A proline set in a helix, with a phenylalanine next door and an isoleucine one turn away, marks the site where this nanobody is modelled to meet its target, a bacterial tRNA (guanine-N(7)-)-methyltransferase.

The target sequence: MQTMNHKEFPFQFESTKKILLFPENETRFKGDVLEIGPGRGDVLFGLAKSNPTKRFVAIEIGKKRFYKLKERIPKRGLNNILLFGGNARIVLPFYFKEEGSFETIMVLFPDPWPKGRHAFRRLLSVEFITLLSFHLKKRGHLIMASDDKNYIDWVLENMTKISGFKNTMHPETFSQRIEELSESYFENKWKKLGRTNYFLKYEKI

The starting nanobody: EVQLVESGGGLVQAGESLRLSCAASGSIADAIYAGWYRQPPGKQREGVAAITTDDETGYAESVKGRFAISKANAKNTVYLQMNSLRPEDTAVYYCKVFKRGHAYWGQGTQVTVSS

Backbone model:
Amino acid sequence: MQTMNHKEFPFQFESTKKILLFPENETRFKGDVLEIGPGRGDVLFGLAKSNPTKRFVAIEIGKKRFYKLKERIPKRGLNNILLFGGNARIVLPFYFKEEGSFETIMVLFPDPWPKGRHAFRRLLSVEFITLLSFHLKKRGHLIMASDDKNYIDWVLENMTKISGFKNTMHPETFSQRIEELSESYFENKWKKLGRTNYFLKYEKI
Amino acid sequence: EVQLVESGGGLVQAGESLRLSCAASGSIADAIYAGWYRQPPGKQREGVAAITTDDETGYAESVKGRFAISKANAKNTVYLQMNSLRPEDTAVYYCKVFKRGHAYWGQGTQVTVSS
């Protein structure tokens, strides 16, 4: 059985060109559910607690957020989470099988970078979603969320350029609710702040 | 389809340096990921170094500070500079490029570091 619950990456951050540290004494990892950019971990921890037999993988590029997650996981007694610090574009191909192992991949509320001069920083580009698809099982789900309508419209456009996905919300293109996260503390907190949330859910065919 | 050919391997003594090259048959400028992996004798293949389109790099802890990955898009080539080599670095080294939803691998080049 793969041990998932307490992986630690020595953090090393260098100006302009980041050097990401990876565990070198591990074989290729496996996971069932992947979250990219878990932030404070509210969704990650809730889902991991509710699904103790599933293996969760989280990838966090933010140094402060990574160390807070590293601290909070053992405090919550969770032993089914594998945490990586670094760029998902490096972590995924470095440590995970080339052909899909994840049944679910979630990218929730990434930074929207609304000004045109910053758009290159948006996470859910065609290229990045294509990488995620490579690691997603057939019939697996890609769940994406934002409270920025322009960001969601951009992601919807990107999805039209990628074959092999079915929008599970057809004939609607997005939803303001998603059942997998309806019991989530994070989703309820955002609704209490009066924000409109846009959820996308695609199935890999 | 992209073909990758590694070169620059060989037999060296501990403490010496080698530079590996990975020549691609097509453009690597739009490759989301390029990297070097190695397979030590009798062990599974493991990641060594990676570089993204935006020149962000990552390294295995065992090689950090000794190895440097780079790329030359104009030459469609990925490099691995290996300094202060140790016997534990003995392995077949493979290049990998991920482009347009496909992973491409080279055939590998042998690096042997004697004590």

All structures and binding outcomes here are computed predictions, and none comes from an experiment. Residues are numbered sequentially along each chain, not by an antibody scheme. Each candidate makes one change to the incumbent, the best binder so far, and is compared with it.

## Phenylalanine at 33

Q: What does phenylalanine in place of Tyr33 do in the binder's CDR1?

A: The candidate ranks higher and becomes the incumbent. Both rings lie against the target's Ile90, Pro93 and Phe94, a nonpolar patch that may prefer a ring without a hydroxyl. Binder Ile32 also gains contact with target Phe128, and binder Thr52 with target Arg89.

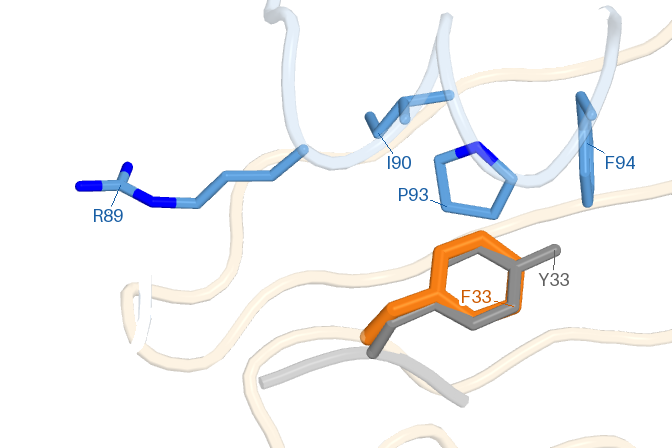
Phenylalanine (new, orange) in place of Tyr33 (old, gray), with target Arg89, Ile90, Pro93 and Phe94 in blue. Each close-up shows one of several predicted models, with close polar atoms joined by dashes; some don't hold up in repeat predictions, and the text doesn't count them.

## Leucine at 33

Q: How does the binder fare with leucine in place of Phe33?

A: It ranks far lower, and Phe33 stays. The ring's contacts with target Ile90, Pro93 and Phe94 cannot be compared with leucine's, because this candidate cannot be placed reliably on the target.

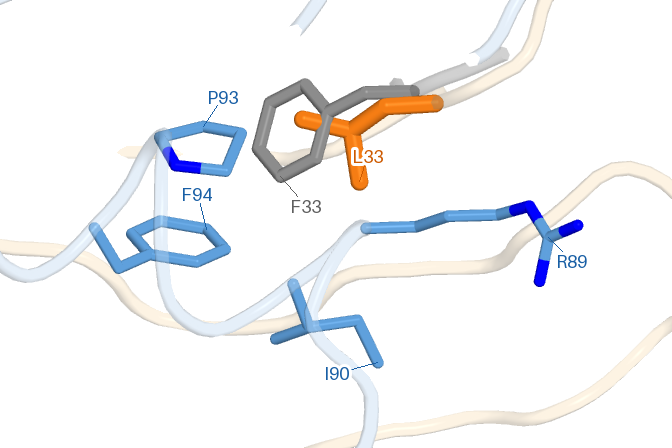
Leucine in place of Phe33, with target Arg89, Ile90, Pro93 and Phe94.

## Serine at 53

Q: What about serine in place of Thr53, in the binder's CDR2?

A: This outperforms the incumbent in silico and is carried forward. Neither side chain keeps a consistent contact with the target. Binder Tyr37 newly meets target Lys97, but the contacts offer no clear explanation for the gain.

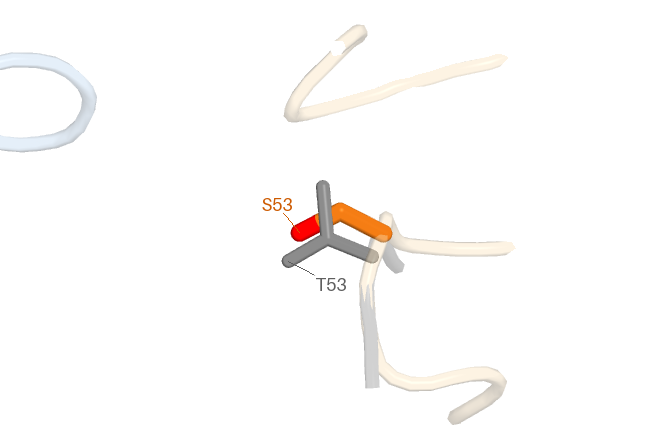
Serine in place of Thr53, with no target residue near enough to draw.

## Tyrosine at 103

Q: What follows from tyrosine in place of Ala103, in the binder's CDR3?

A: The change is predicted to be advantageous, and joins Phe33 and Ser53 in the incumbent. Alanine meets only the target's Phe134, while tyrosine also reaches Pro93 and hydrogen-bonds to His135. The larger side chain probably helps by covering more nonpolar surface. Elsewhere, binder Phe98 picks up target Thr130, and binder Asp30 comes near the like-charged target Glu127.

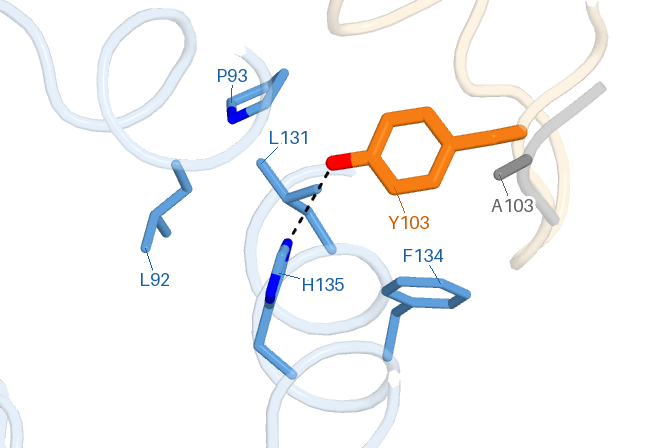
Tyrosine in place of Ala103, with target Pro93, Phe134 and His135.

## Isoleucine at 50

Q: How does the binder's CDR2 take isoleucine in place of Ala50?

A: The candidate is expected to be a much weaker binder, so Ala50 stays. Alanine sits against target Ile90 and Phe94. Isoleucine adds Pro93, but the binder shifts and its Phe33 loses target Ile90 and Phe94. Extra bulk here seems to crowd the ring off its patch.

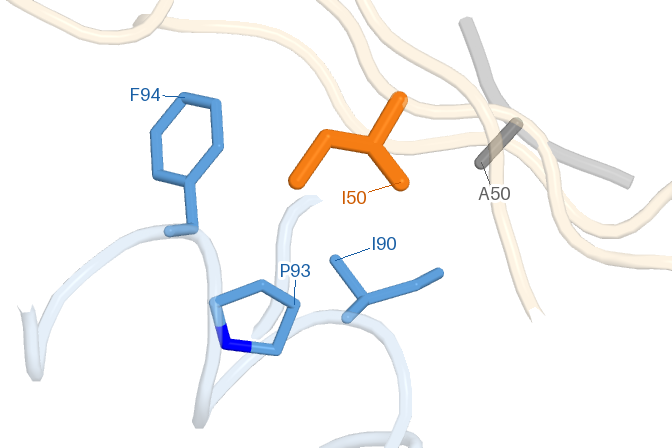
Isoleucine in place of Ala50, with target Ile90, Pro93 and Phe94.

## Glutamate at 58

Q: And glutamate in place of Gly58, also in the binder's CDR2?

A: It ranks about level and is not adopted. Glycine only grazes target Ile90, whereas glutamate rests against it. A fuller contact does not necessarily make a better design.

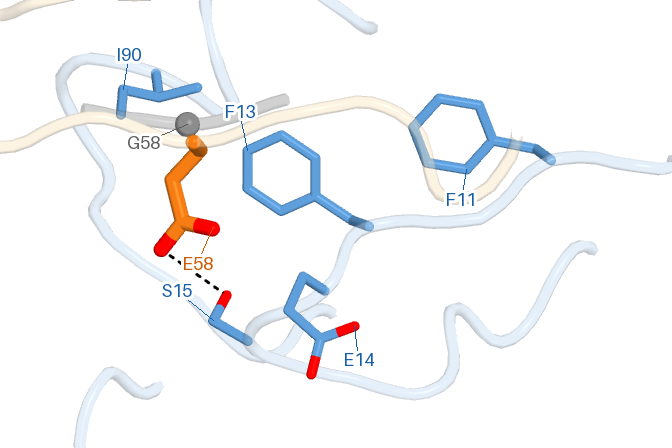
Glutamate in place of Gly58, with target Phe13, Glu14, Ser15 and Ile90.

## Serine at 30

Q: What happens with serine in place of Asp30, in the binder's CDR1?

A: The change is predicted to be tolerated, without benefit, and Asp30 remains. Aspartate puts a negative charge near target Glu127, which the neutral serine merely brushes. Any repulsion may be small, perhaps because water screens it.

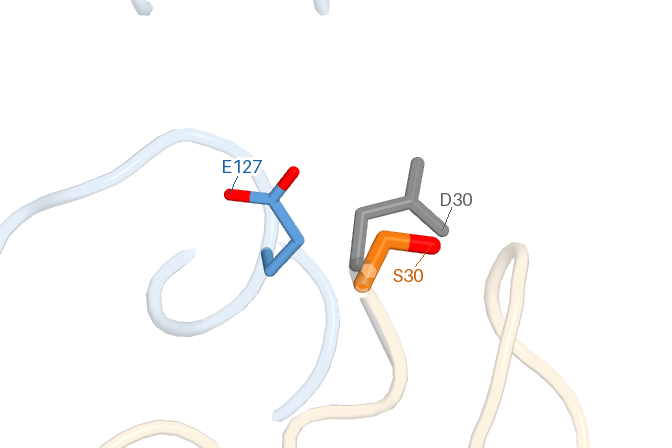
Serine in place of Asp30, with target Glu127.

## Aspartate at 33

Q: How does the binder respond to aspartate in place of Phe33?

A: This is predicted to be severely damaging and is discarded. The contacts with target Ile90, Pro93 and Phe94 give way to a glancing one with Arg89, and binder Tyr103 loses its hydrogen bond to target His135. A short, charged side chain is costly to strip of water, which probably makes it a poor partner for this patch.

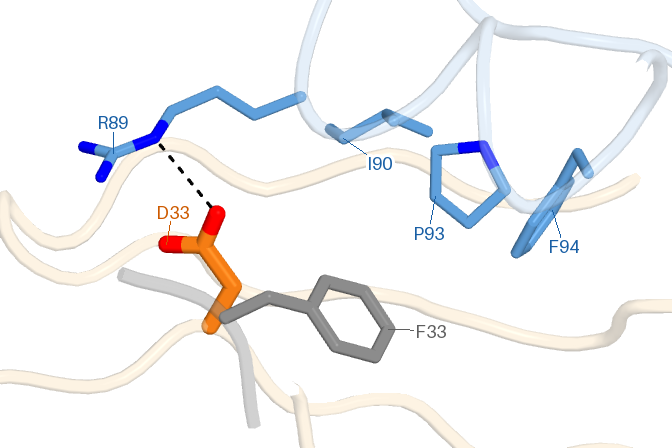
Aspartate in place of Phe33, with target Arg89, Ile90, Pro93 and Phe94.

## Glutamate at 59

Q: What comes of glutamate in place of Tyr59, in the binder's CDR2?

A: The ranking hardly moves, and the incumbent stands. Tyrosine has no lasting target contact and glutamate only skims target Phe13 and Glu14, suggesting a peripheral position.

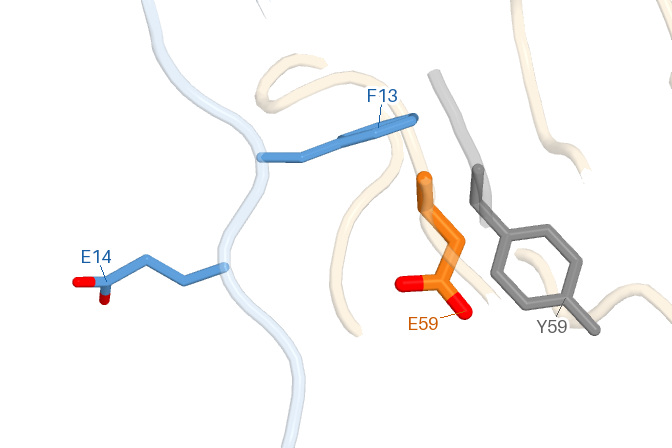
Glutamate in place of Tyr59, with target Phe13 and Glu14.

## Phenylalanine at 103

Q: Where does a binder with phenylalanine in place of Tyr103 rank?

A: About even with the incumbent, which keeps Tyr103. The ring still meets target Pro93 and Phe134 and adds Leu131, but the hydrogen bond to His135 is gone. Binder Ser62 also reaches target Glu24. Either that bond contributes little or the new contacts offset its loss.

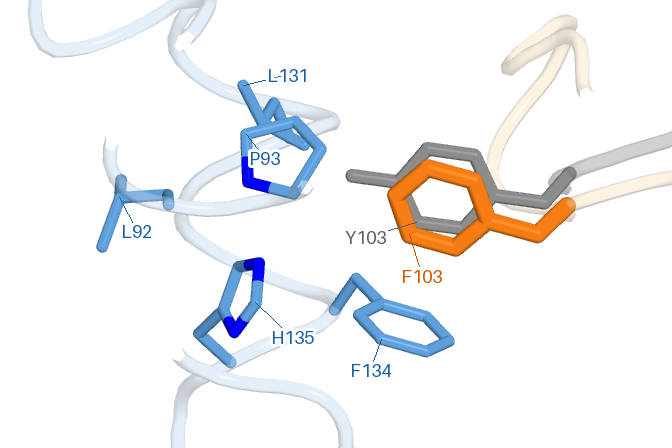
Phenylalanine in place of Tyr103, with target Pro93, Leu131, Phe134 and His135.

## Leucine at 32

Q: What does leucine in place of Ile32 do in the binder's CDR1?

A: It is predicted to be tolerated, with no gain, so Ile32 stays. Although the binder shifts, moving its Asp30 away from target Glu127, leucine keeps isoleucine's contacts with target Arg89, Glu127, Phe128 and Leu131. The exact branching appears unimportant.

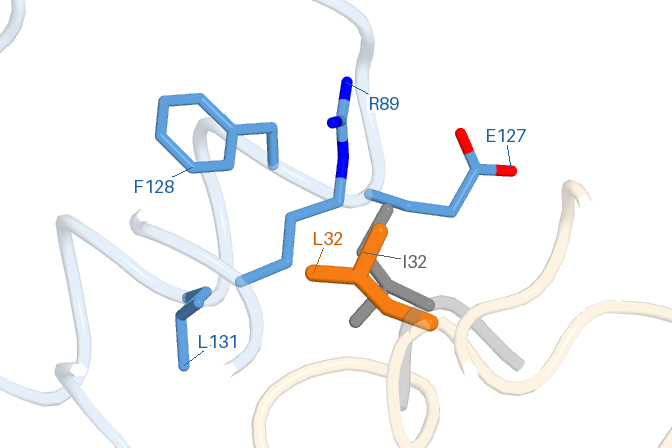
Leucine in place of Ile32, with target Arg89, Glu127, Phe128 and Leu131.

## Valine at 98

Q: How about valine in place of Phe98, in the binder's CDR3?

A: The candidate underperforms in silico and is dropped. Phenylalanine lies along target Thr130, Leu131 and Phe134, while valine makes only faint contact with Pro93, Leu131 and Phe134, probably for lack of reach. The binder shifts: its Tyr103 trades target Pro93 for Glu98, and its Lys96 forms a salt bridge with target Glu98 but nears the like-charged target Arg28.

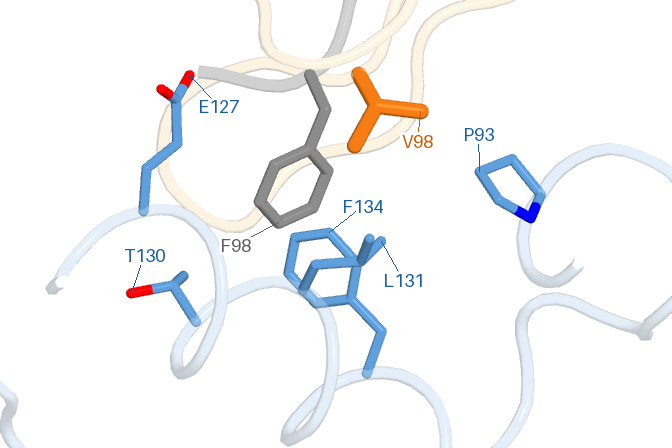
Valine in place of Phe98, with target Pro93, Thr130, Leu131 and Phe134.

## Leucine at 33, with Ser53 and Tyr103

Q: What does leucine in place of Phe33 do in the present incumbent?

A: It ranks far lower, and Phe33 is retained. Leucine meets target Ile90, Pro93 and Phe94 as the ring does, while binder Tyr59 gains a backbone hydrogen bond with target Leu20 and binder Lys64 touches target Leu21. These contacts do not explain the drop. A flat aromatic face may fit the patch better than a branched chain, as rings often stack well against proline.

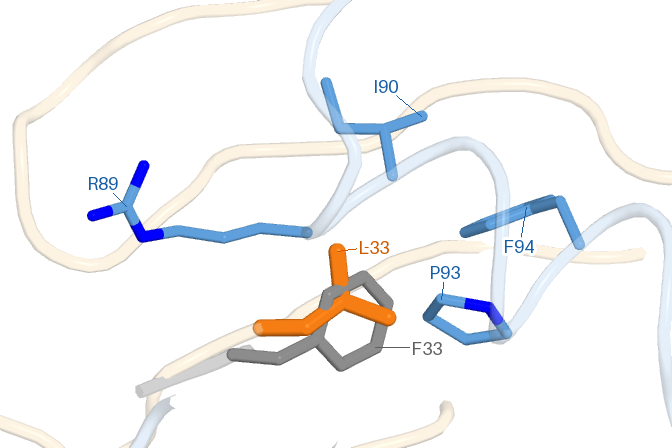
Leucine in place of Phe33, with target Arg89, Ile90, Pro93 and Phe94.

## Histidine at 103

Q: What if the binder has histidine in place of Tyr103?

A: It is expected to be a weaker binder and is set aside. Histidine keeps target Phe134 but loses Pro93 and the hydrogen bond to His135. Its smaller, more polar ring likely covers this surface less well.

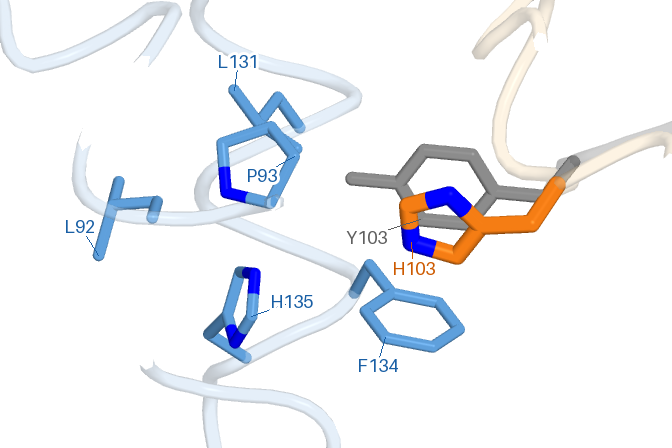
Histidine in place of Tyr103, with target Pro93, Phe134 and His135.

## Arginine at 103

Q: How does a binder with arginine in place of Tyr103 compare?

A: It ranks lower, leaving Tyr103 in place. The binder shifts, and its Arg103 and Lys96 both form salt bridges with target Glu98. Arginine retains target Phe134 but not Pro93 or His135, and the charge pairing apparently fails to compensate.

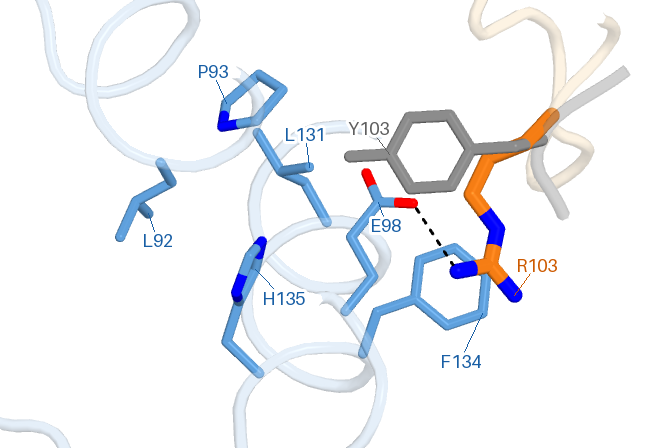
Arginine in place of Tyr103, with target Pro93, Glu98, Phe134 and His135.

## Aspartate at 58

Q: What is the effect on the binder of aspartate in place of Gly58?

A: The change is predicted to be neutral and is not kept. Like glutamate, aspartate turns a marginal contact with target Ile90 into a fuller one, to no evident advantage.

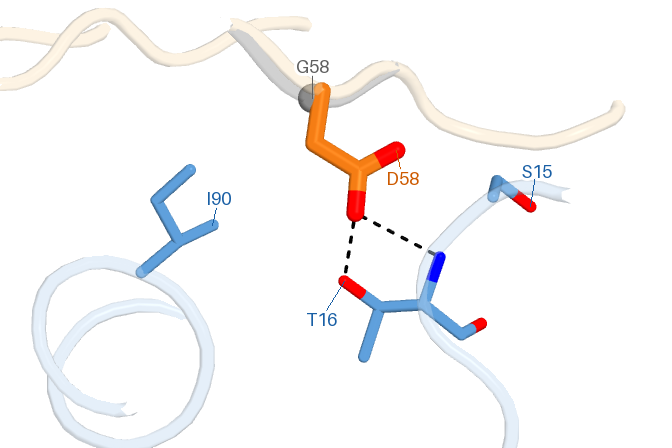
Aspartate in place of Gly58, with the old binder laid onto the new pose and target Ser15, Thr16 and Ile90 drawn.

## Threonine at 32

Q: How does the binder do with threonine in place of Ile32?

A: It ranks about the same, and the incumbent holds. Threonine keeps target Arg89 and Leu131, loses Phe128, and hydrogen-bonds to the backbone of Glu127. The polar contact may make up for the smaller nonpolar surface.

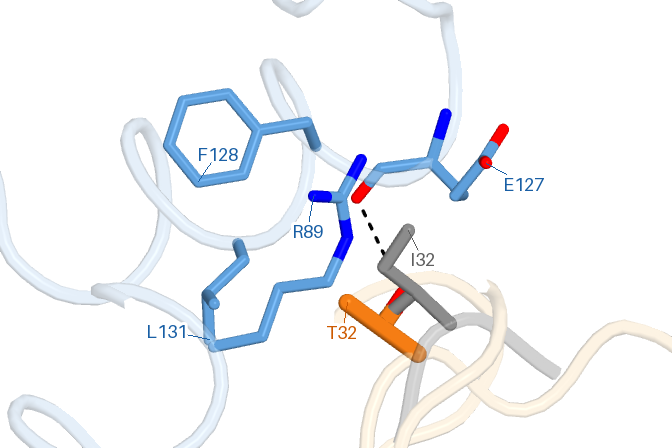
Threonine in place of Ile32, with target Arg89, Glu127, Phe128 and Leu131.

## What the target wants

The best design overall: EVQLVESGGGLVQAGESLRLSCAASGSIADAIFAGWYRQPPGKQREGVAAITSDDETGYAESVKGRFAISKANAKNTVYLQMNSLRPEDTAVYYCKVFKRGHYYWGQGTQVTVSS

It carries phenylalanine in place of Tyr33, serine in place of Thr53 and tyrosine in place of Ala103. It ranks far higher than the start, and its interface is predicted with moderate confidence.

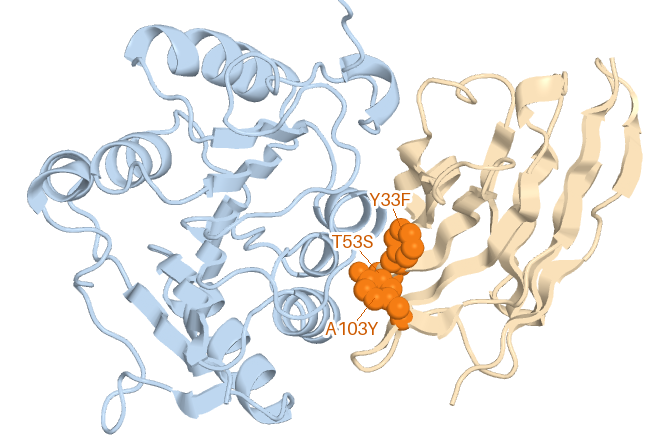
The final complex, with the target pale blue, the binder pale orange and the changed side chains as orange spheres.

The predictions favor aromatic rings over the target's nonpolar helical surface. Binder position 33 does best with phenylalanine against target Ile90, Pro93 and Phe94. Binder position 98 prefers phenylalanine to valine beside target Thr130, Leu131 and Phe134. At binder position 103, either tyrosine or phenylalanine spans target Pro93 and Phe134. Modelled hydrogen bonds surround these rings, including binder Tyr37 and Lys96 to the backbone of target Pro93 and binder Glu56 to target Asn87, though no candidate changes these positions.

Elsewhere on the binder, the small Ala50 is favored over isoleucine, and Ser53 over threonine for unclear reasons. Positions 30, 32, 58 and 59 accept the changes tried without improving. The predictions argue against bulk at 50, leucine or aspartate at 33, a short side chain at 98, and histidine or arginine at 103, even when a new salt bridge is on offer.